# Substitutions in a minibinder against a Roseobacteraceae host attachment protein

Target sequence: MKPVVTWIVLANAREARVVAHHGPGKGLVELPEQRWRAEKAPQPRDRAGVGHSIAGPGIAAVEQSDAQLHIDTRFAQDIVRRLGRSLDAKHFERLVLVAGPHMLGLLRAHLTDRLRDVITGEIVKDLSTQPMDVLEARLGDVIAV

Starting binder sequence: DSMQYTPKFRRGLRIIYRKLYRKAKAKGISKGRLKKLERKVALFYHQYGSVKDAKKFVDELLQ

Predicted starting complex, target first:
Amino acid sequence: MKPVVTWIVLANAREARVVAHHGPGKGLVELPEQRWRAEKAPQPRDRAGVGHSIAGPGIAAVEQSDAQLHIDTRFAQDIVRRLGRSLDAKHFERLVLVAGPHMLGLLRAHLTDRLRDVITGEIVKDLSTQPMDVLEARLGDVIAV
Amino acid sequence: DSMQYTPKFRRGLRIIYRKLYRKAKAKGISKGRLKKLERKVALFYHQYGSVKDAKKFVDELLQ
């Protein structure tokens, strides 16, 4: 009986990283090659020289929100694409998603059926910057770290 | 903020837990010990992925 390899993806709208669990009592190992960052959003001030024809601040705020959502969506899609390639390469057998509500919703909207089939759980919290000992404590009830 | 299992994983766990609860009741296992056994079973099922093997593991835990 071989233990499965589990990947834990920790993401927010700005960055993502992966920690792996290779078997009972082996702890979590961060995978430095699986660290990803989102694009930066265009800054509203970059257009200040044209301001006379732009309707007030409310329209500019809506345009910035749409641009940010498109960036967040592209990042979620990129994460899913990268995970799909690693699943196809048999780098892991189970997946856990860890993200706050916004990013988790975007990830879930773009998951393939193959990825959905291997996801065992989710933590609905942004833990992407937390140290390894916090992650092990948080996951130790469900993964034999 | 604890981990939420997917519906698919929960369905597998429910089958295993039904056996665990039946055997634990028959042996008079306390609520505190039952919680520890639930955790061990969930960890095993997550690690090895087999409902059949996890049901055998329950038998071993409560021999």

The target was a host attachment protein from Roseobacteraceae, possibly a single domain of it, and the binder was a 63-residue helical miniprotein. The binder's N-terminal loop lay along target residues Ile119 to Lys125, pairing backbone to backbone and setting binder Met3 against a hydrophobic patch around target Val96, Ile123 and Val142. Its second helix spanned the target's two ends, from Asp141 and Ile143 to the stretch between Met1 and Val4. All structures here were modelled, so every effect on binding is a prediction rather than a measurement.

Each round made substitutions in the parent sequence, meaning the best design up to that point.

1. L43R/H46M left the modelled interface about the same, and the starting design remained the parent. On the binder's second helix, Arg43 kept leucine's contact with target Val142 but exchanged Ile143 for Ala144. Binder His46 had packed against target Thr6, Thr120 and Ile143 and hydrogen-bonded to Arg94 and Thr120, whereas methionine only rested against Thr120. The histidine's hydrogen bonds therefore seemed dispensable, unless the arginine compensated.

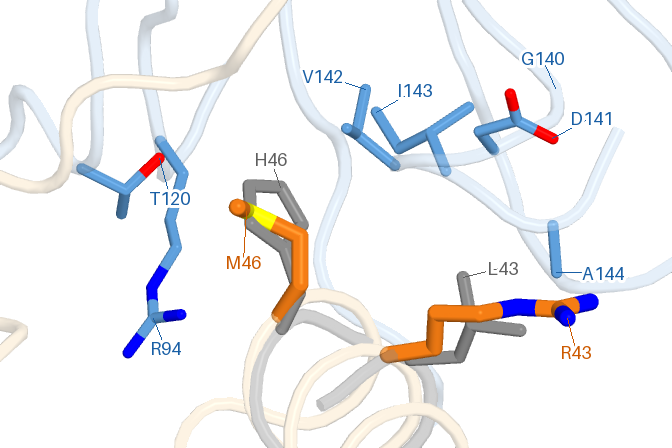
L43R/H46M, with old side chains in gray, new ones in orange and target residues, including Arg94, Thr120 and Val142, in blue. Dashes in these pictures mark polar contacts in a single prediction; the description keeps to bonds found in a majority of the models.

2. With L43A/Y48W the modelled interface deteriorated, and the pair was dropped. Binder Leu43 had covered target Val142 and Ile143, while binder Tyr48 had lain across target Met1, Lys2 and Pro3. The variant could not be placed reliably. Alanine may have given up too much hydrophobic surface, or tryptophan may have fitted poorly.

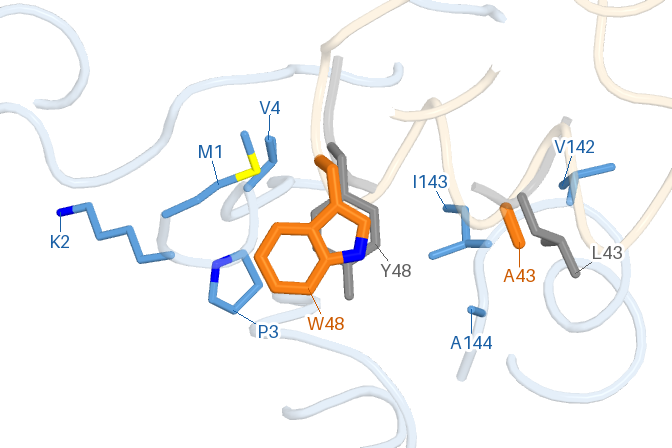
L43A/Y48W with target Met1 to Val4 and Val142 to Ala144.

3. D1E/H46M improved the modelled interface and became the parent sequence. At the binder's N-terminus, Glu1 kept the salt bridges to target Lys125 and Arg138, lost a backbone hydrogen bond, and now packed against Ile123 and Arg138 instead of Lys125. Binder Met46 again touched only target Thr120, and neighbouring binder Gln47 lost a hydrogen bond to target Val4. Glutamate's extra methylene plausibly helped, although neither substitution was tested alone.

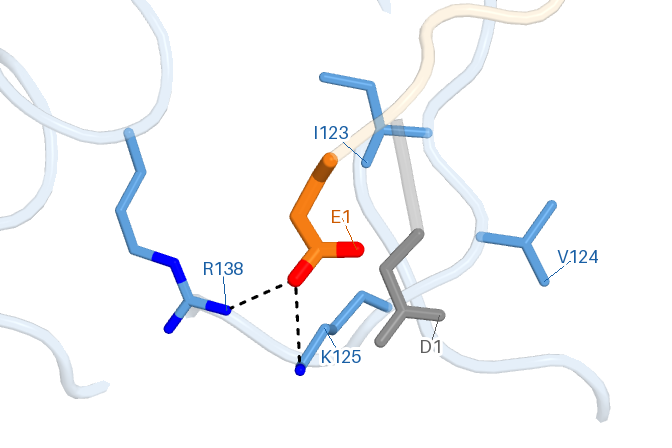
D1E beside target Ile123, Lys125 and Arg138.

4. The modelled interface deteriorated under S2Y/K8R, which was not kept. Binder position 2 only grazed target Glu122 and Ile123 as either residue. In the first helix, Arg8 replaced lysine's hydrogen bond to the backbone of target Asp117 with packing and a salt bridge. Elsewhere, binder Glu1 left target Ile123, and binder Met46 moved from target Thr120 to Ile143. The contacts at the substituted positions did not explain the decline.

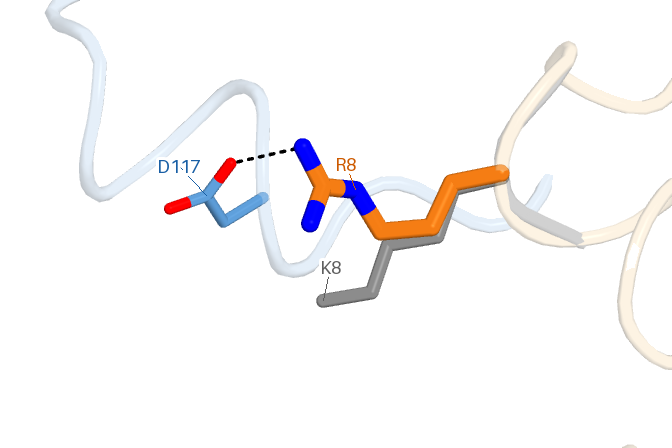
K8R next to target Asp117.

5. E1D/Y5Q/L43F made the modelled interface deteriorate sharply, so the parent stood. Binder Glu1 had paired with target Lys125 and Arg138, binder Tyr5 had brushed target Thr120 and Gly121, and binder Leu43 had sat on target Val142 and Ile143. No dependable arrangement emerged for the variant. A shorter acid and a rigid ring in place of leucine were both plausible causes, but the effects could not be separated.

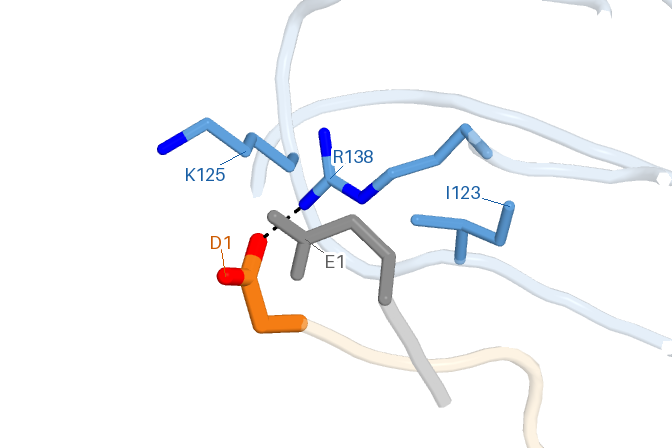
E1D with target Ile123, Lys125 and Arg138.

6. After Y5K/T6H/G49F the modelled interface deteriorated, and the variant was set aside. Binder Thr6 had packed against target Ile119 and Thr120 and hydrogen-bonded to their backbone. Neither His6 nor Lys5 held a lasting contact, and binder Phe49 merely skimmed target Arg94. The binder shifted, gaining contact with target Ala144 while its Met3 left target Val96 and its Glu1 lost the bridge to target Arg138. Losing the small hydroxyl side chain may have unfastened the loop.

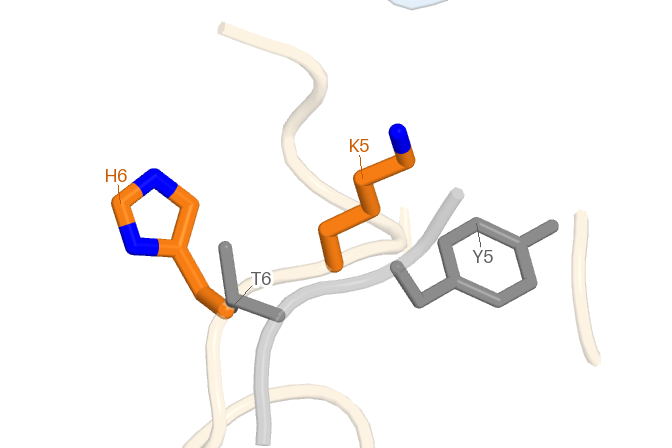
Y5K/T6H, with the old binder laid onto the new pose and no target residue near enough to draw.

7. The single substitution Q47V improved the modelled interface and was carried forward. Near the end of the binder's second helix, Gln47 had paired its backbone with target Val4 and leaned on target Pro24. Valine preserved both interactions and added packing against target Pro3. A compact, nonpolar side chain probably suited the space between these prolines better than a flexible amide did.

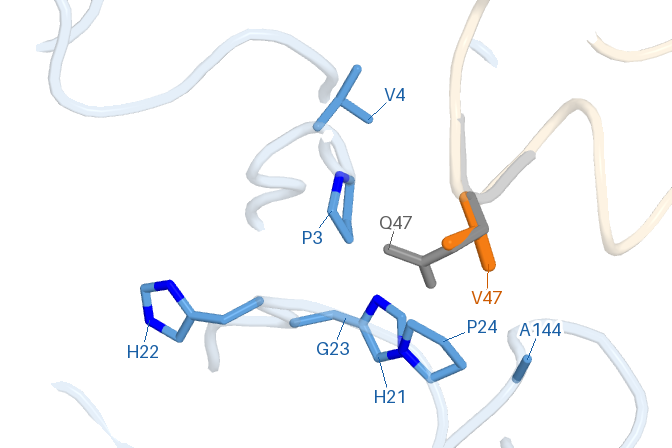
Q47V among target Pro3, Val4, His21 and Pro24.

8. E1A/T6D/F44H caused a large deterioration of the modelled interface and was discarded. In the parent, binder Glu1 had bridged to target Arg138, binder Thr6 had bonded to the backbone of target Ile119, and binder Phe44 had touched target Met1. The variant's placement was too uncertain to give new contacts. Alanine cannot form a salt bridge, and charged aspartate cannot donate a hydrogen bond to a carbonyl, so the loop may have lost its hold.

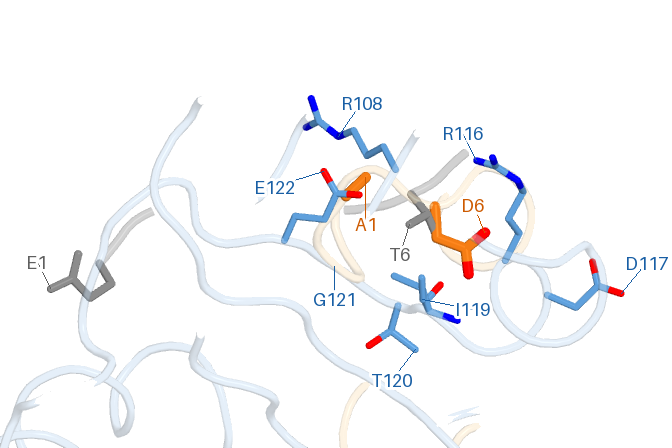
E1A/T6D laid onto the earlier design's pose, near target Asp117, Ile119, Thr120 and Glu122.

9. With T6S/F44H the modelled interface improved, giving a new parent sequence. Binder Ser6 retained threonine's hydrogen bonds and added another to the backbone of target Thr120, though it no longer packed against that residue. Binder His44 touched target Met1 as phenylalanine had, and binder Met46 gained target Val142. The smaller hydroxyl residue may have approached the backbone more freely, but it was not tested alone. His44 now looked an unlikely sole cause of the previous round's result.

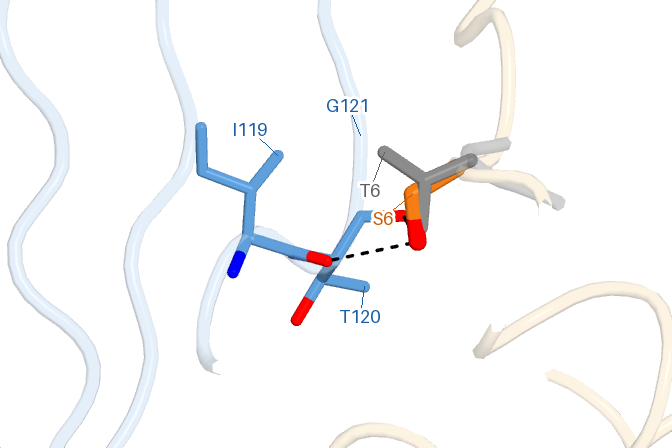
T6S against target Ile119, Thr120 and Gly121.

10. The modelled interface deteriorated severely with E1Y/V47Y, and neither was retained. Binder Tyr1 kept glutamate's packing against target Ile123, Lys125, Leu127 and Arg138 but lost the salt bridge to Arg138. Binder Tyr47 held the backbone pairing with target Val4 and the contact with Pro24, yet left Pro3 for His21 and Ala144. The lost charge, an oversized ring by the prolines, or both could have been responsible.

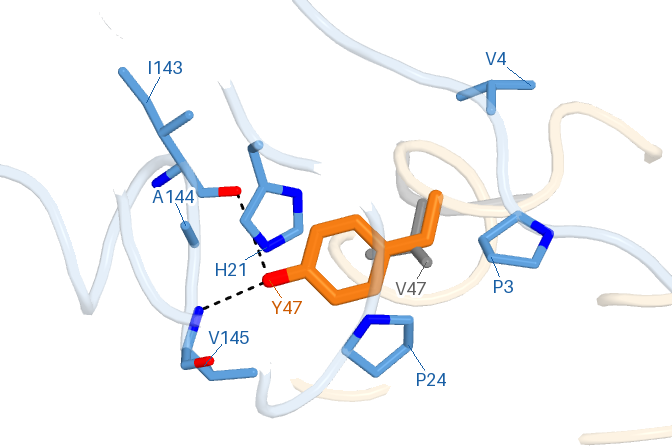
V47Y with target Pro3, His21, Pro24 and Ala144.

11. R39L/L43F/D53K brought a steep deterioration in the modelled interface, leaving the parent in place. From the binder's second helix, Arg39 had engaged target Asp141 through packing, a salt bridge and a hydrogen bond to its backbone, whereas leucine scarcely reached it. Binder Phe43 and Lys53 kept their predecessors' partners, while binder Met46 lost target Val142. The missing polar grip on Asp141 was the most visible explanation, although Phe43 had also featured in round 5.

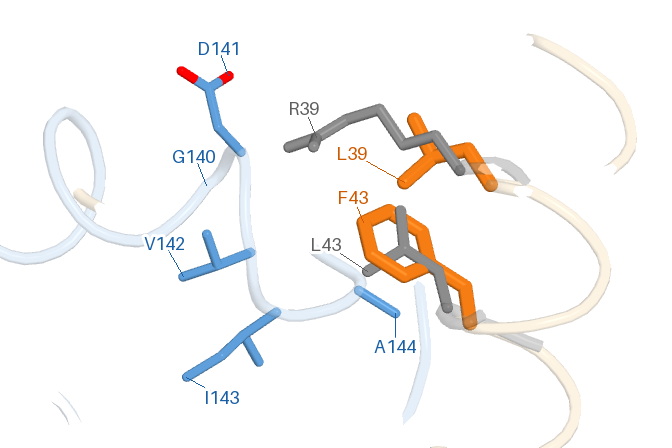
R39L/L43F along target Gly140 to Ala144.

12. S2Y/Q4I/R39K improved the modelled interface, and all three entered the parent sequence. Binder Tyr2 stayed in glancing contact with target Glu122 and Ile123, and binder Ile4 kept the backbone pairing with Glu122. Binder Lys39 still packed against target Asp141 and bonded to its backbone, but without the salt bridge. These contacts did not account for the gain. Isoleucine's preference for an extended backbone might have steadied the loop.

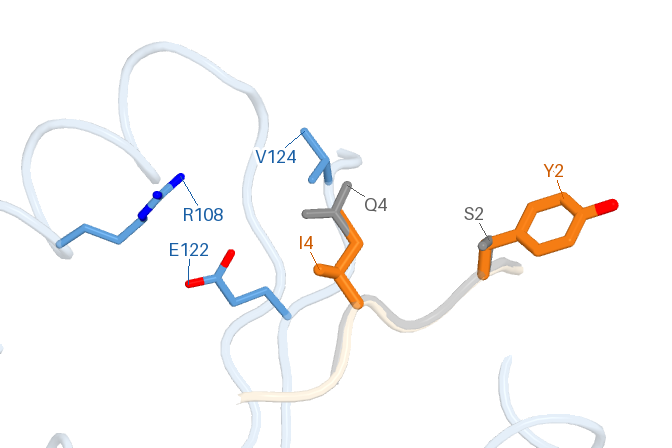
S2Y/Q4I near target Arg108, Glu122 and Val124.

13. Under K39N/V47L the modelled interface deteriorated greatly, and the pair was rejected. Binder Asn39 lost hold of target Asp141. Binder Leu47 left target Pro3, Val4 and Pro24 for target Thr6, Ile8 and Ile143. The whole binder moved, its loop pairing with target Val124 while its Glu1 and Met3 lost target Arg138 and Val96, respectively. Too little reach at position 39 or too much bulk at 47 may have upset the original register.

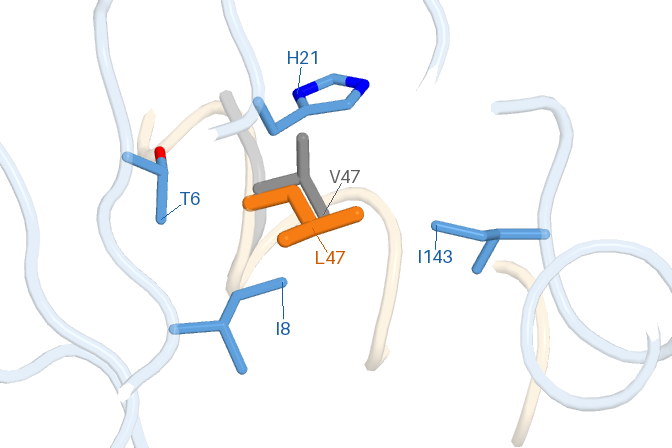
V47L, with the old binder laid onto the new pose, beside target Thr6, Ile8, His21 and Ile143.

14. K8R/G12E made no appreciable difference to the modelled interface, so the parent was kept. Both positions lay in the binder's first helix. Arg8 rested against target Asp117 as lysine had, and position 12 made no persistent contact as either glycine or glutamate, consistent with the neutral result.

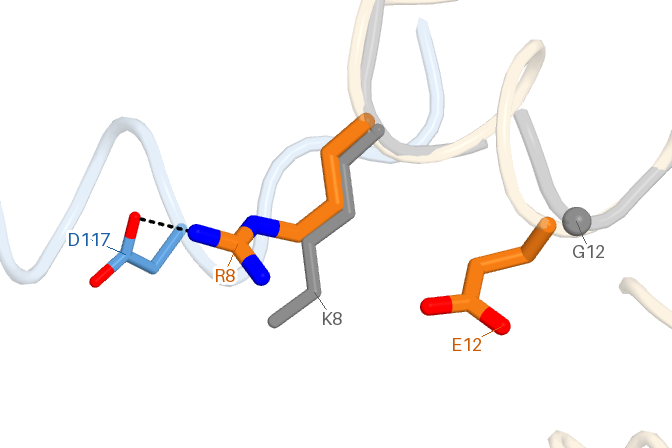
K8R/G12E with target Asp117.

15. F9A/Y48D/G49A led to a major deterioration of the modelled interface and went no further. Binder Phe9 had packed against target Thr120, binder Tyr48 had covered target Met1 to Pro3, and binder Gly49 had lightly touched target Val4 and Arg94. Modelling gave no trustworthy position for the variant. Stripping away aromatic surface was a likely cause, though replacing the glycine just past the second helix could also have strained the backbone.

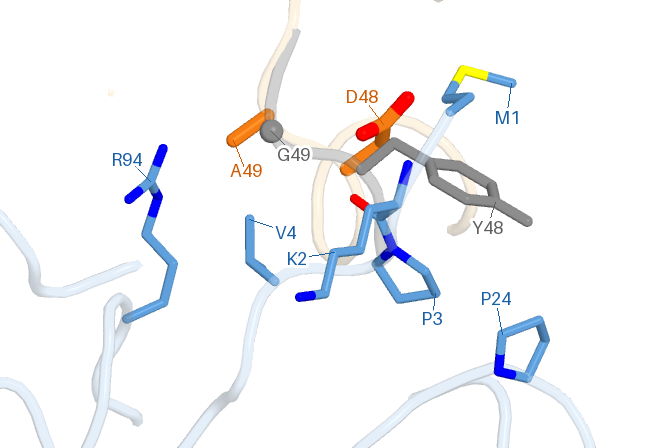
Y48D/G49A laid onto the earlier design's pose, with target Met1 to Val4, Pro24 and Arg94.

16. The modelled interface was essentially unchanged by K8R/I29V, which was not adopted. Binder Arg8 kept lysine's packing against target Asp117 and added a salt bridge and a hydrogen bond to its backbone. Binder loop position 29 had no stable contact before or after. The extra polar contacts brought no evident benefit, perhaps because water competes well for such groups.

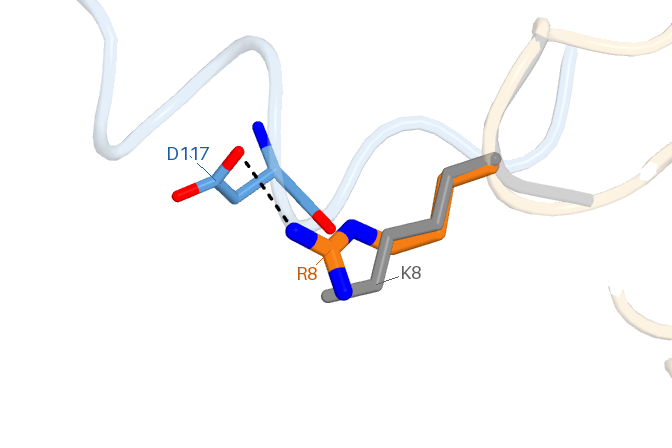
K8R alongside target Asp117.

The best design was the one from round 12, which carried D1E/S2Y/Q4I/T6S/R39K/F44H/H46M/Q47V. Its modelled interface was greatly improved over the start and was predicted with confidence.

Final binder sequence: EYMIYSPKFRRGLRIIYRKLYRKAKAKGISKGRLKKLEKKVALHYMVYGSVKDAKKFVDELLQ

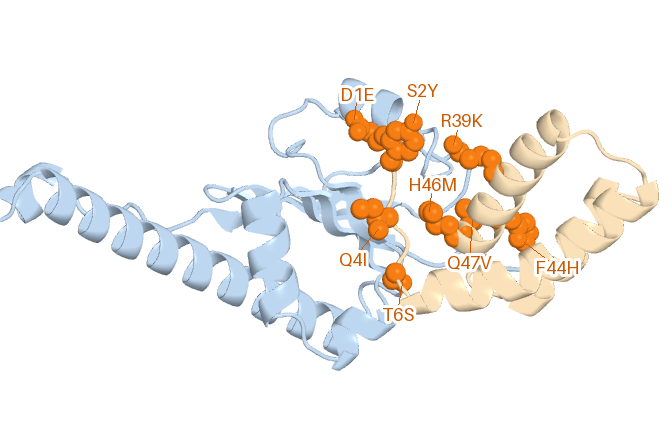
The whole final complex, with the target in pale blue, the binder in pale orange and side chains that differ from the start as orange spheres.

Against this target, the predictions favoured an extended binder loop pairing with the backbone of target Thr120 and Glu122. The best loop had glutamate at position 1 facing target Arg138, methionine at 3 on the hydrophobic patch, and a small hydroxyl residue at 6 beside target Ile119. Met3 was never substituted, so its importance was inferred from contacts alone.

On the binder's second helix, the clearest preference was for valine at 47, between target Pro3 and Pro24, the only substitution tested by itself. The predictions also favoured designs with a long basic residue at 39 reaching target Asp141, leucine at 43 over target Val142 and Ile143, and tyrosine at 48 across the target's N-terminus. Binder Phe9 and Met46 flanked target Thr120, while arginine at binder position 8 showed no advantage over lysine.

The changes to avoid, all inferred from combined substitutions, were removing the acid at binder position 1 or the hydroxyl at 6, shortening and neutralising 39, putting alanine or phenylalanine at 43, enlarging 47, and replacing Tyr48 with tryptophan or aspartate.